# Mutating a minibinder at its interface with esterase ydiI

Target, esterase ydiI from Capnocytophaga canimorsus (possibly one domain of it): MITNKTEILKKLNDTSKGNFMAYLGIEYVDVGTDYLTAKMRVTQNLTQIDGILHGGATISLAETVGSAAAFFLFRTENQKVRGVELSANHLKSVKVGETIFAKASCVHRGKTIQLWQIKVTDEHQNLISLCKLSTVTIS

Starting minibinder, 63 residues: MEAILRIRAVRENGRTRVRVASDGPSLPELRLTREERDLIELAKRLAIAMPDGEPWVVRIPVR

Predicted complex (target, then binder):
């Protein structure tokens, strides 16, 4: 049976107060031992010159959820986590008022290097962007 | 009926240890699904990564 994740997600989202995640409206909505999912509503402030979601805003969501996954799920108290490289393929435009979902899943977990795939989807599960993030854990 | 597990990491003698407090049956006494074992493992990892503040809460049906 699915157990209640509400208290866990509340504590994770409490880390997003007064920072860039709060500024962008990023909210964590699911978590497991090797994945983290966040959502972000597309507001006017996140658009580019053609009035659709800016690819950089999507990248910011992807970086956030991938780095947070590494930080929350794979770090011990003595380690630091840093993003190293992010790549993104933007596949579908998104309009103001839509919500997008980014799921970071671990595809490689080494002692020092982790590789994350971040699938960004709309409310209908259409692929918006496909991203990869490498992170390092530093003792 | 649910057991409420409160999971935290504490520093003892230079080591970090994970403690699980239950308001009902203790963790070894609970019958756990795979999903529930994964959730408890998740809470333990979160406690180690973020030891400060309130404990991490997991609710397990008692069977």
């Amino acid at each position: 049976m699915i157990t209640n994740k509400t208290e866990i997600l509340k504590k994770l989202n409490d880390t997003s107060k007064g920072n860039f995640m709060a500024y962008l409206g990023i909210e964590y909505v699911d978590v497991g031992t090797d994945y983290l999912t966040a959502k972000m509503r597309v507001t006017q402030n996140l658009t580019q010159i053609d009035g659709i979601l800016h690819g950089g805003a999507t990248i910011s969501l992807a970086e956030t959820v991938g780095s947070a996954a590494a930080f929350f799920l794979f770090r011990t108290e003595n380690q630091k986590v840093r993003g190293v490289e992010l790549s993104a393929n933007h596949l579908k435009s998104v309009k103001v008022g839509e919500t997008i979902f980014a799921k970071a899943s671990c595809v490689h977990r080494g002692k020092t290097i982790q590789l994350w795939q971040i699938k960004v989807t709309d409310e209908h599960q259409n692929l918006i962007s496909l991203c990869k993030l490498s992170t390092v854990t530093i003792s | 009926m649910e057991a409420i597990l409160r999971i935290r990491a504490v520093r003892e003698n230079g080591r970090t240890r994970v403690r699980v407090a239950s308001d009902g049956p203790s963790l070894p006494e609970l019958r756990l699904t795979r999903e529930e074992r994964d959730l408890i493992e998740l809470a333990k990892r979160l406690a180690i990564a973020m030891p400060d503040g309130e404990p991490w809460v997991v609710r397990i049906p008692v069977r």

The target site includes an N-terminal helix (E7, I8, K11, L12, T15), a strand and loop (V31 to T33), and a helical stretch around F72 that runs into a loop (R75 to E77). The binder lays helix 1 across this surface. Its following loop and strand 3 meet the target's N-terminal helix, while its strand 2 reaches the target's E77.

All structures and binding effects here are computational predictions, with no experimental measurements behind them. Each design mutates the baseline, the best binder so far, and is compared with it.

## Helix 1 and the edge of the site

The first design, E36->L in helix 1, ranks worse than the starting binder. The glutamate has no stable contact with the target, and leucine only grazes the target's M1 and N4. The mutation probably exposes a hydrophobic side chain without finding a surface to bury it against.

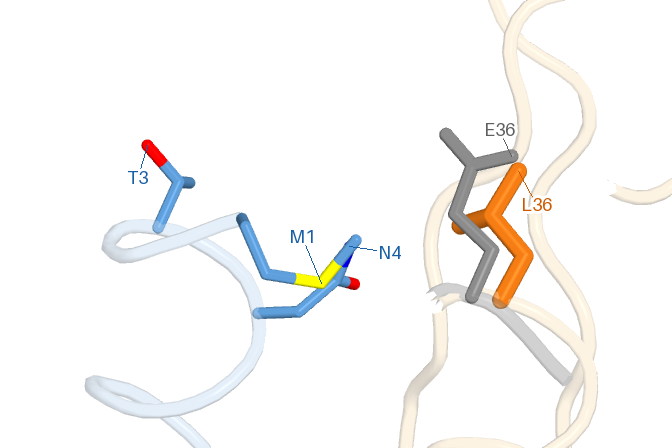
E36->L near the target's M1, T3 and N4, with the old side chain in gray, the new one in orange and target residues in blue. Throughout, dashed lines are the polar contacts of just the one model drawn; only those that persist from model to model count as bonds in the text.

With L39->W, L42->I and I48->V together in helix 1, the modelled interface improves. Where leucine 39 only brushed the target's N4, K5 and I8, the broad tryptophan ring rests against them and reaches V31. Isoleucine 42 stays on the target's G32 and T33 but leaves V31, and position 48 moves from the target's T76 to E77.

Elsewhere, binder D38 meets the target's T33, and binder R45 gains packing and a hydrogen bond to the backbone of the target's L73. The binder loses T16's hydrogen bond to the target's E77 and E41's contact with T33. Better shape matching may explain the gain, but no single mutation can be credited. All three enter the baseline.

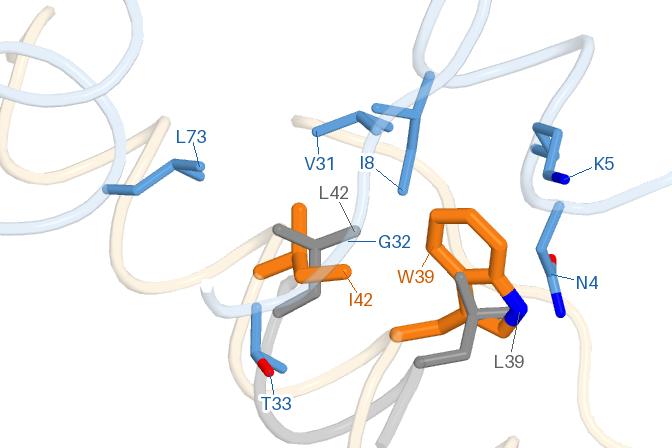
L42->I and L39->W with the target's N4, K5, I8, V31, G32, T33 and L73.

W39->D leaves the ranking essentially unchanged. Aspartate gives up the ring's contacts with the target's K5, I8 and V31, but stays against N4 and hydrogen bonds to it. Binder I42 takes over the V31 contact, so a polar bond and local repacking may compensate. The baseline keeps tryptophan.

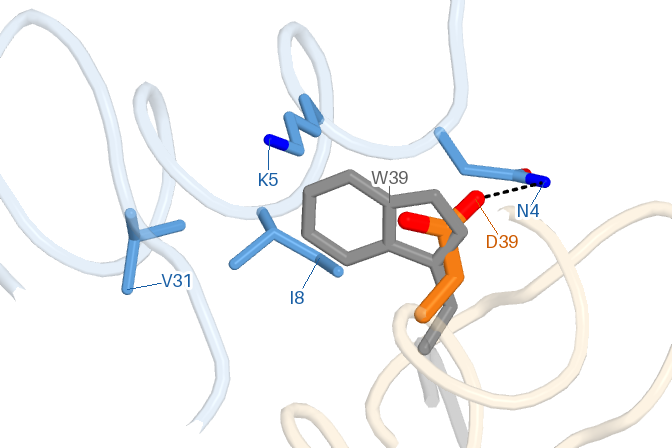
W39->D beside the target's N4, K5, I8 and V31.

## The loop and strand 3

M50->V, in the loop after helix 1, is predicted to be advantageous. Both side chains lie against the target's T15 and F72, and binder T16 regains its hydrogen bond to the target's E77. Valine may cover the same patch with less flexibility to lose on binding, although the contacts alone do not establish this. V50 joins the baseline.

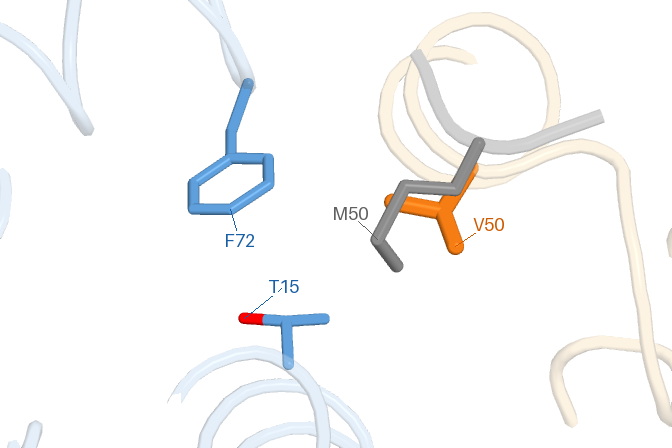
M50->V against the target's T15 and F72.

A design combining D38->E in helix 1 with W56->K and V57->T in strand 3 ranks far lower. Position 38 still touches the target's T33. Tryptophan 56 covers the target's I8, K11 and L12, whereas lysine meets only K11, a residue of like charge. Threonine 57 loosens valine's contact with the target's E7, and binder E54 loses its backbone hydrogen bond to K11. Reduced hydrophobic cover on the target helix is a plausible cause, but the mutations are not separated here.

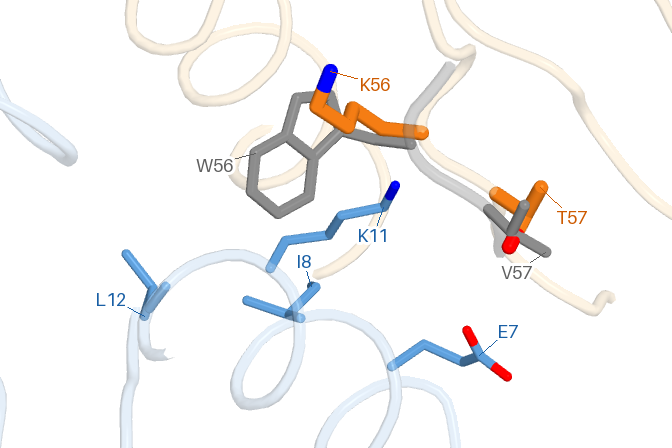
W56->K and V57->T along the target's E7, I8, K11 and L12.

## Both flanks of the target's N-terminal helix

Back in helix 1, W39->L is predicted to be tolerated, with no real change in rank. Leucine touches the target's T3 and I8 in place of the ring's wider footprint, and binder I42 again picks up the target's V31. Tryptophan therefore seems dispensable in this background, though it stays in the baseline.

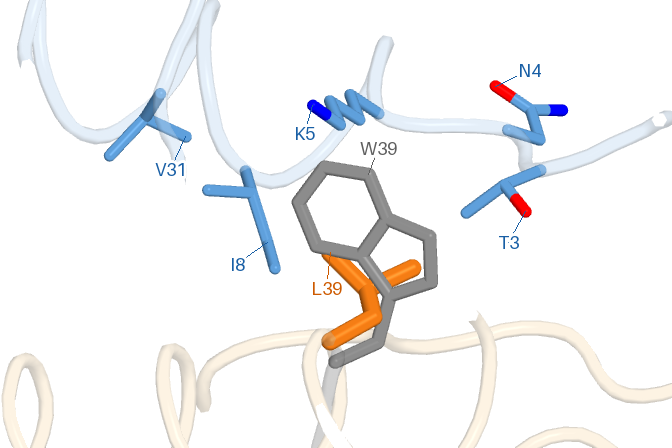
W39->L among the target's T3, N4, K5, I8 and V31.

The modelled interface deteriorates sharply with D38->P and L46->I in helix 1 plus R59->K in strand 3. Proline still meets the target's T33, but position 46 leaves the target's F72 for K11 and L12. Arginine 59 has a salt bridge to the target's E7 and a backbone hydrogen bond to N4; lysine has neither and only skims M1. The binder shifts, pulling its T16 off the target's E77. Proline can strain a helix, and lysine offers fewer hydrogen-bond donors than arginine, so several causes are possible.

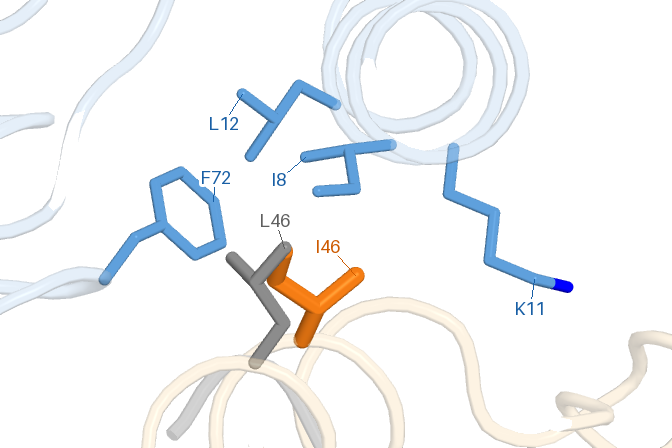
L46->I near the target's I8, K11, L12 and F72.

W56->V on its own ranks lower. Valine retains the contact with the target's K11 but cannot reach I8 and L12. Binder I42 and L46 pick up the target's I8, yet the hydrogen bonds from binder T16 to the target's E77 and from binder R45 to T33 disappear. Together with the lysine variant, this suggests that position 56 needs a large hydrophobic face.

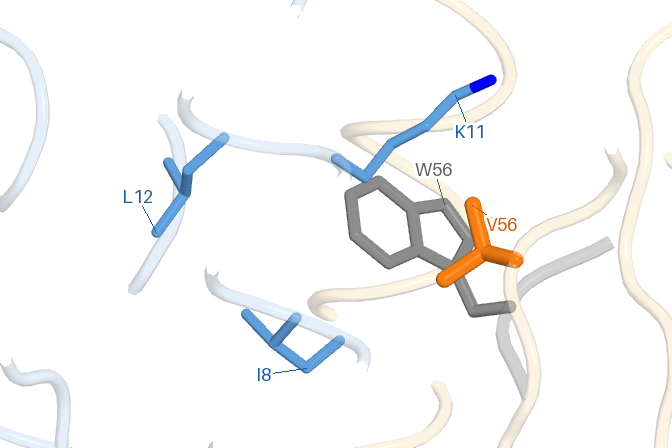
W56->V facing the target's I8, K11 and L12.

Its neighbor's mutation, V57->D, is predicted to be severely damaging. Valine sits against the target's E7, while aspartate makes no lasting target contact. The binder moves, its W39 meeting the target's I2, G32 and T33 as its T16 leaves E77. Repulsion from E7 is a likely reason, and aspartate is also a poorer strand former than valine.

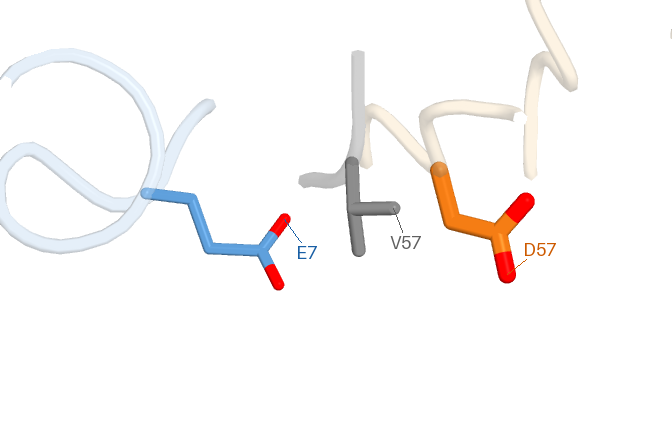
V57->D next to the target's E7.

Combining V57->D with D38->L and I42->V in helix 1 also ranks much worse. Leucine 38 keeps the contact with the target's T33, valine 42 trades the target's G32 and T33 for L73, and aspartate 57 leaves E7 and hardly reaches N4. The binder again shifts and loses its hold on the target's E77. Since V57->D alone causes a large drop, the result says little about the helix mutations except that they do not rescue it.

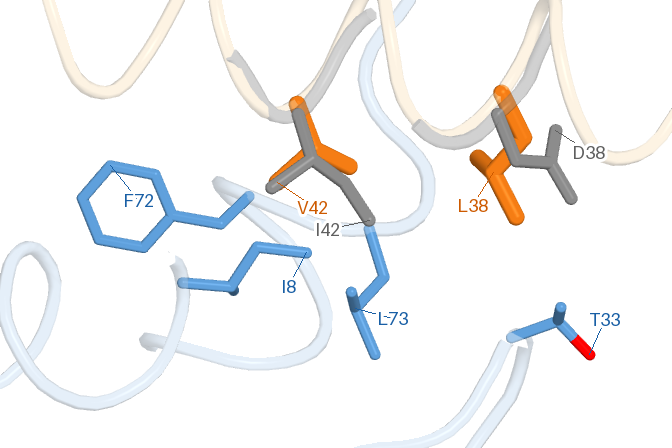
I42->V and D38->L with the target's I8, T33, F72 and L73, the old binder overlaid on the new pose.

## Hydrogen bonds from the loop and helix 1

The loop mutation E54->Y ranks worse. The binder's backbone at E54 hydrogen bonds to the target's K11, but with tyrosine only a faint contact remains. A backbone bond does not directly need the side chain, so the mutation may alter the loop's shape or remove a helpful negative charge near that lysine.

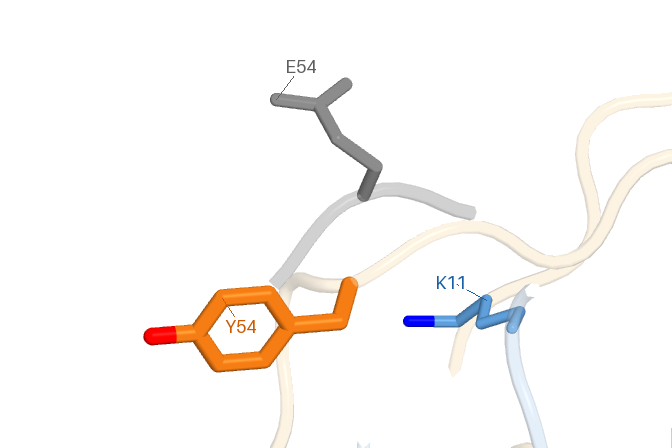
E54->Y beside the target's K11.

R45->F in helix 1 sends the design far down the ranking. Arginine hydrogen bonds to the backbone of the target's T33 and L73 and lies against L73, despite the like charge of the target's R109 nearby. With phenylalanine, the binder cannot be placed reliably, so its new contacts are unknown. The ring has no hydrogen-bond donors, which suggests that those bonds help position the helix.

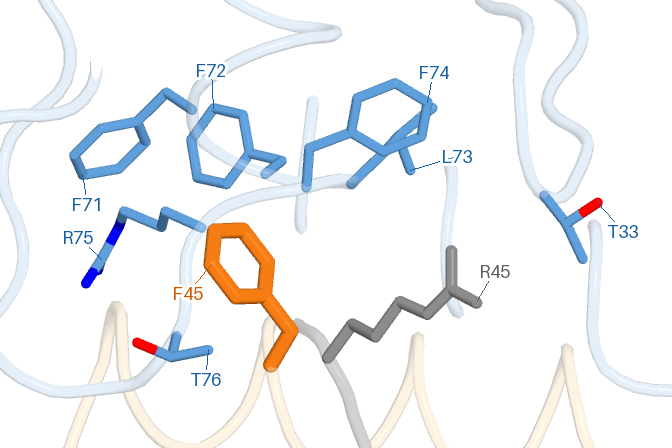
R45->F with the target's T33 and F71 through T76.

D38->T and I42->Q in helix 1, together with R59->A in strand 3, are predicted to be highly damaging. In the baseline, these positions supply packing on the target's G32 and T33 and the salt bridge to its E7. The variant has no trustworthy docked arrangement. Making position 42 polar or removing the charge at 59 could each contribute, but the blame cannot be divided.

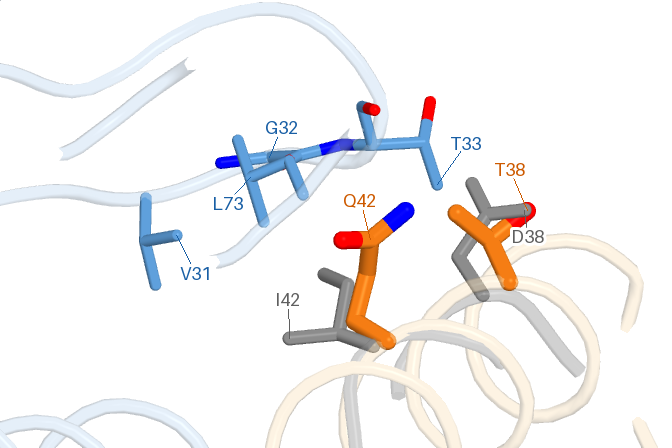
I42->Q and D38->T near the target's V31, G32, T33 and L73, the variant overlaid on the earlier design's pose.

With R45->Y, the modelled interface deteriorates. Tyrosine lies against the target's L73, F74 and R75 but does not reproduce arginine's hydrogen bonds to the target backbone. The drop is smaller than with phenylalanine, perhaps because the hydroxyl suits these partly polar surroundings. For both rings, removing the charge near the target's R109 appears not to repay the lost bonds.

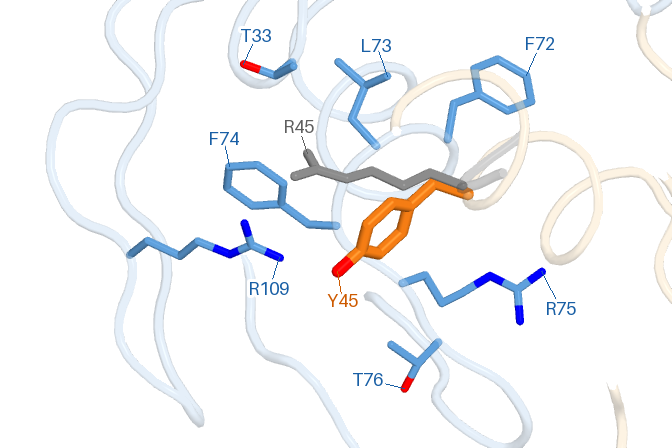
R45->Y among the target's T33, F72 through T76, and R109.

## The rim of the interface

D52->A, in the binder loop, ranks far worse. Aspartate only just reaches the target's K11, alanine makes no persistent contact, and binder T16 loses a hydrogen bond to the target's E77. Such small changes do not account for so large a drop. Aspartate may stabilize the turn or attract K11 from a distance.

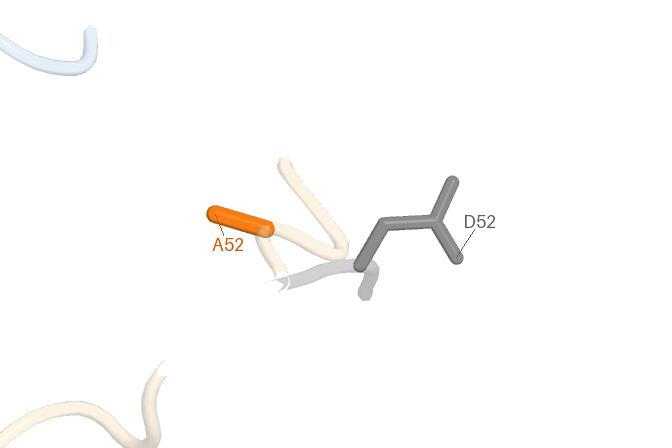
D52->A, with the old binder overlaid on the new pose and no target residue close enough to draw.

In the same loop, P55->E is predicted to be strongly damaging. Proline has only a glancing contact with the target's K11, and the glutamate variant gains a backbone hydrogen bond to it. However, the binder shifts, its W39 leaves the target's N4, and its T16 loses its hydrogen bonds to E77. Proline's rigidity may hold the loop in a shape that serves the whole interface.

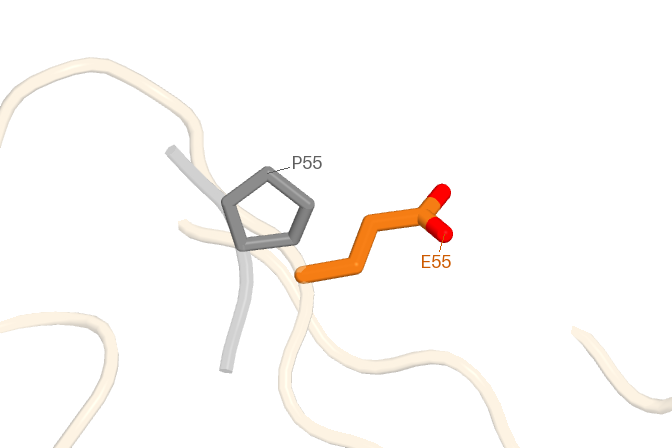
P55->E, with no target residue close enough to draw.

W39->H in helix 1 ranks much lower. Histidine hydrogen bonds to the target's N4 and touches N4 and K5, leaving I8 and V31 to binder I42. The contacts do not explain the result, since aspartate makes a similar trade, on an earlier baseline, without a penalty.

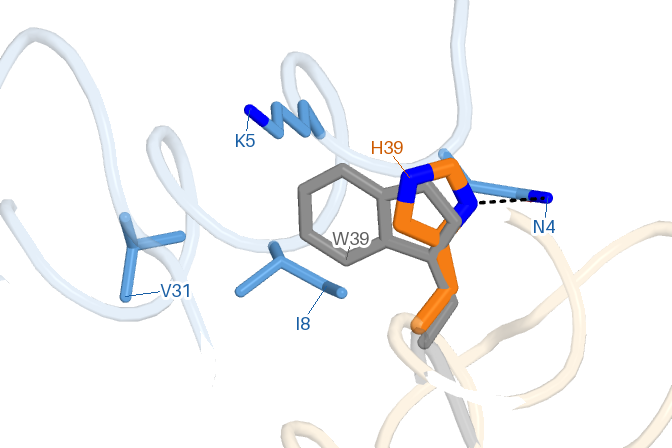
W39->H beside the target's N4, K5, I8 and V31.

The modelled interface deteriorates greatly with V58->Q in strand 3. Valine makes only marginal contact with the target's N4 and I8, yet the glutamine variant's placement is too uncertain to interpret. Valine may support the binder's own strand and core, a job that a flexible polar side chain would do poorly.

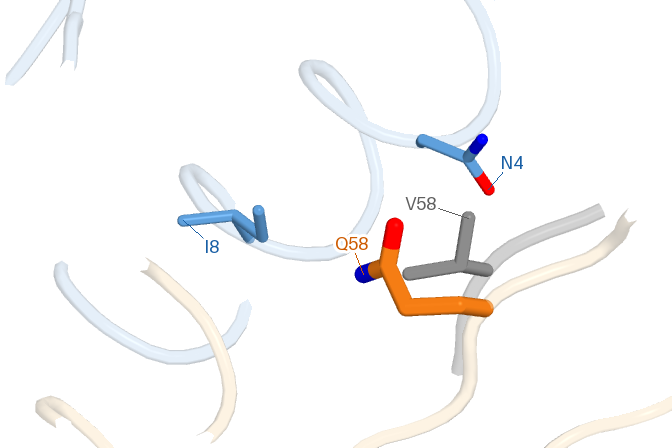
V58->Q near the target's N4 and I8.

R15->Y and T16->R in strand 2, combined with W39->E in helix 1, rank lower. Binder position 15 scarcely touches the target's E77 either way. Arginine 16 keeps the packing and backbone hydrogen bond to E77 but loses threonine's side-chain bond, and forms no salt bridge in its place. Glutamate 39 hydrogen bonds to the target's N4 while giving up K5, I8 and V31, and binder V57 leaves the target's E7. Any of these losses could contribute.

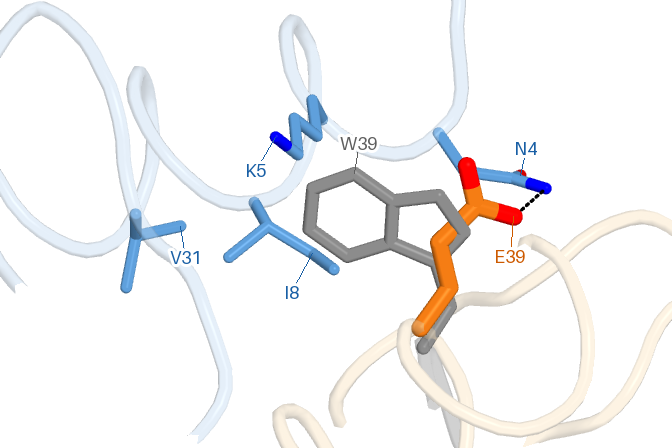
W39->E with the target's N4, K5, I8 and V31.

## The resulting interface

The best design carries L39->W, L42->I, I48->V and M50->V. It ranks far higher than the starting binder, and its interface is predicted with confidence.

Final sequence: MEAILRIRAVRENGRTRVRVASDGPSLPELRLTREERDWIEIAKRLAVAVPDGEPWVVRIPVR

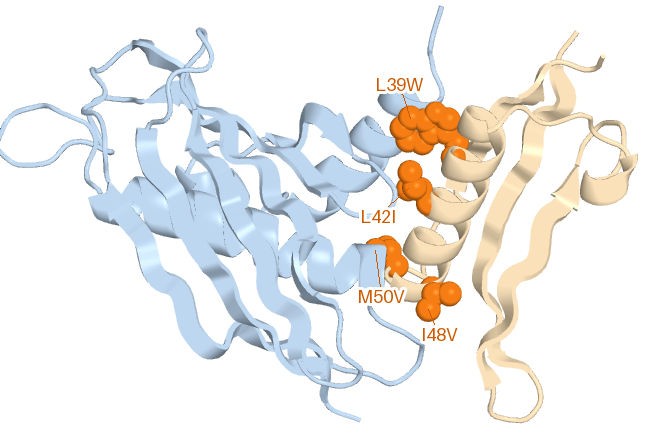
The final complex, with the target in pale blue, the binder in pale orange and side chains that differ from the start as orange spheres.

The predictions favor hydrophobic cover at the center of this site: a large ring at binder position 56 over the target's I8, K11 and L12, and a compact valine at 50 against T15 and F72. Binder I42, L46, V48 and A49 complete the packing, though none is tested alone. Binder position 39 accepts tryptophan, leucine or aspartate, but not histidine.

Around that center, they favor arginine at binder position 45 to bond to the target backbone, and a nonpolar valine at 57 against the target's E7. Binder R59 pairs with the target's E7 and binder T16 bonds to its E77, although both are mutated only in combinations.

The predictions disfavor a negative charge at binder position 57, aromatic rings at 45 or 54, a smaller side chain at 56 and an exposed leucine at 36. They also favor keeping binder D52, P55 and V58, which make little contact with the target but may hold the loop and strand in shape.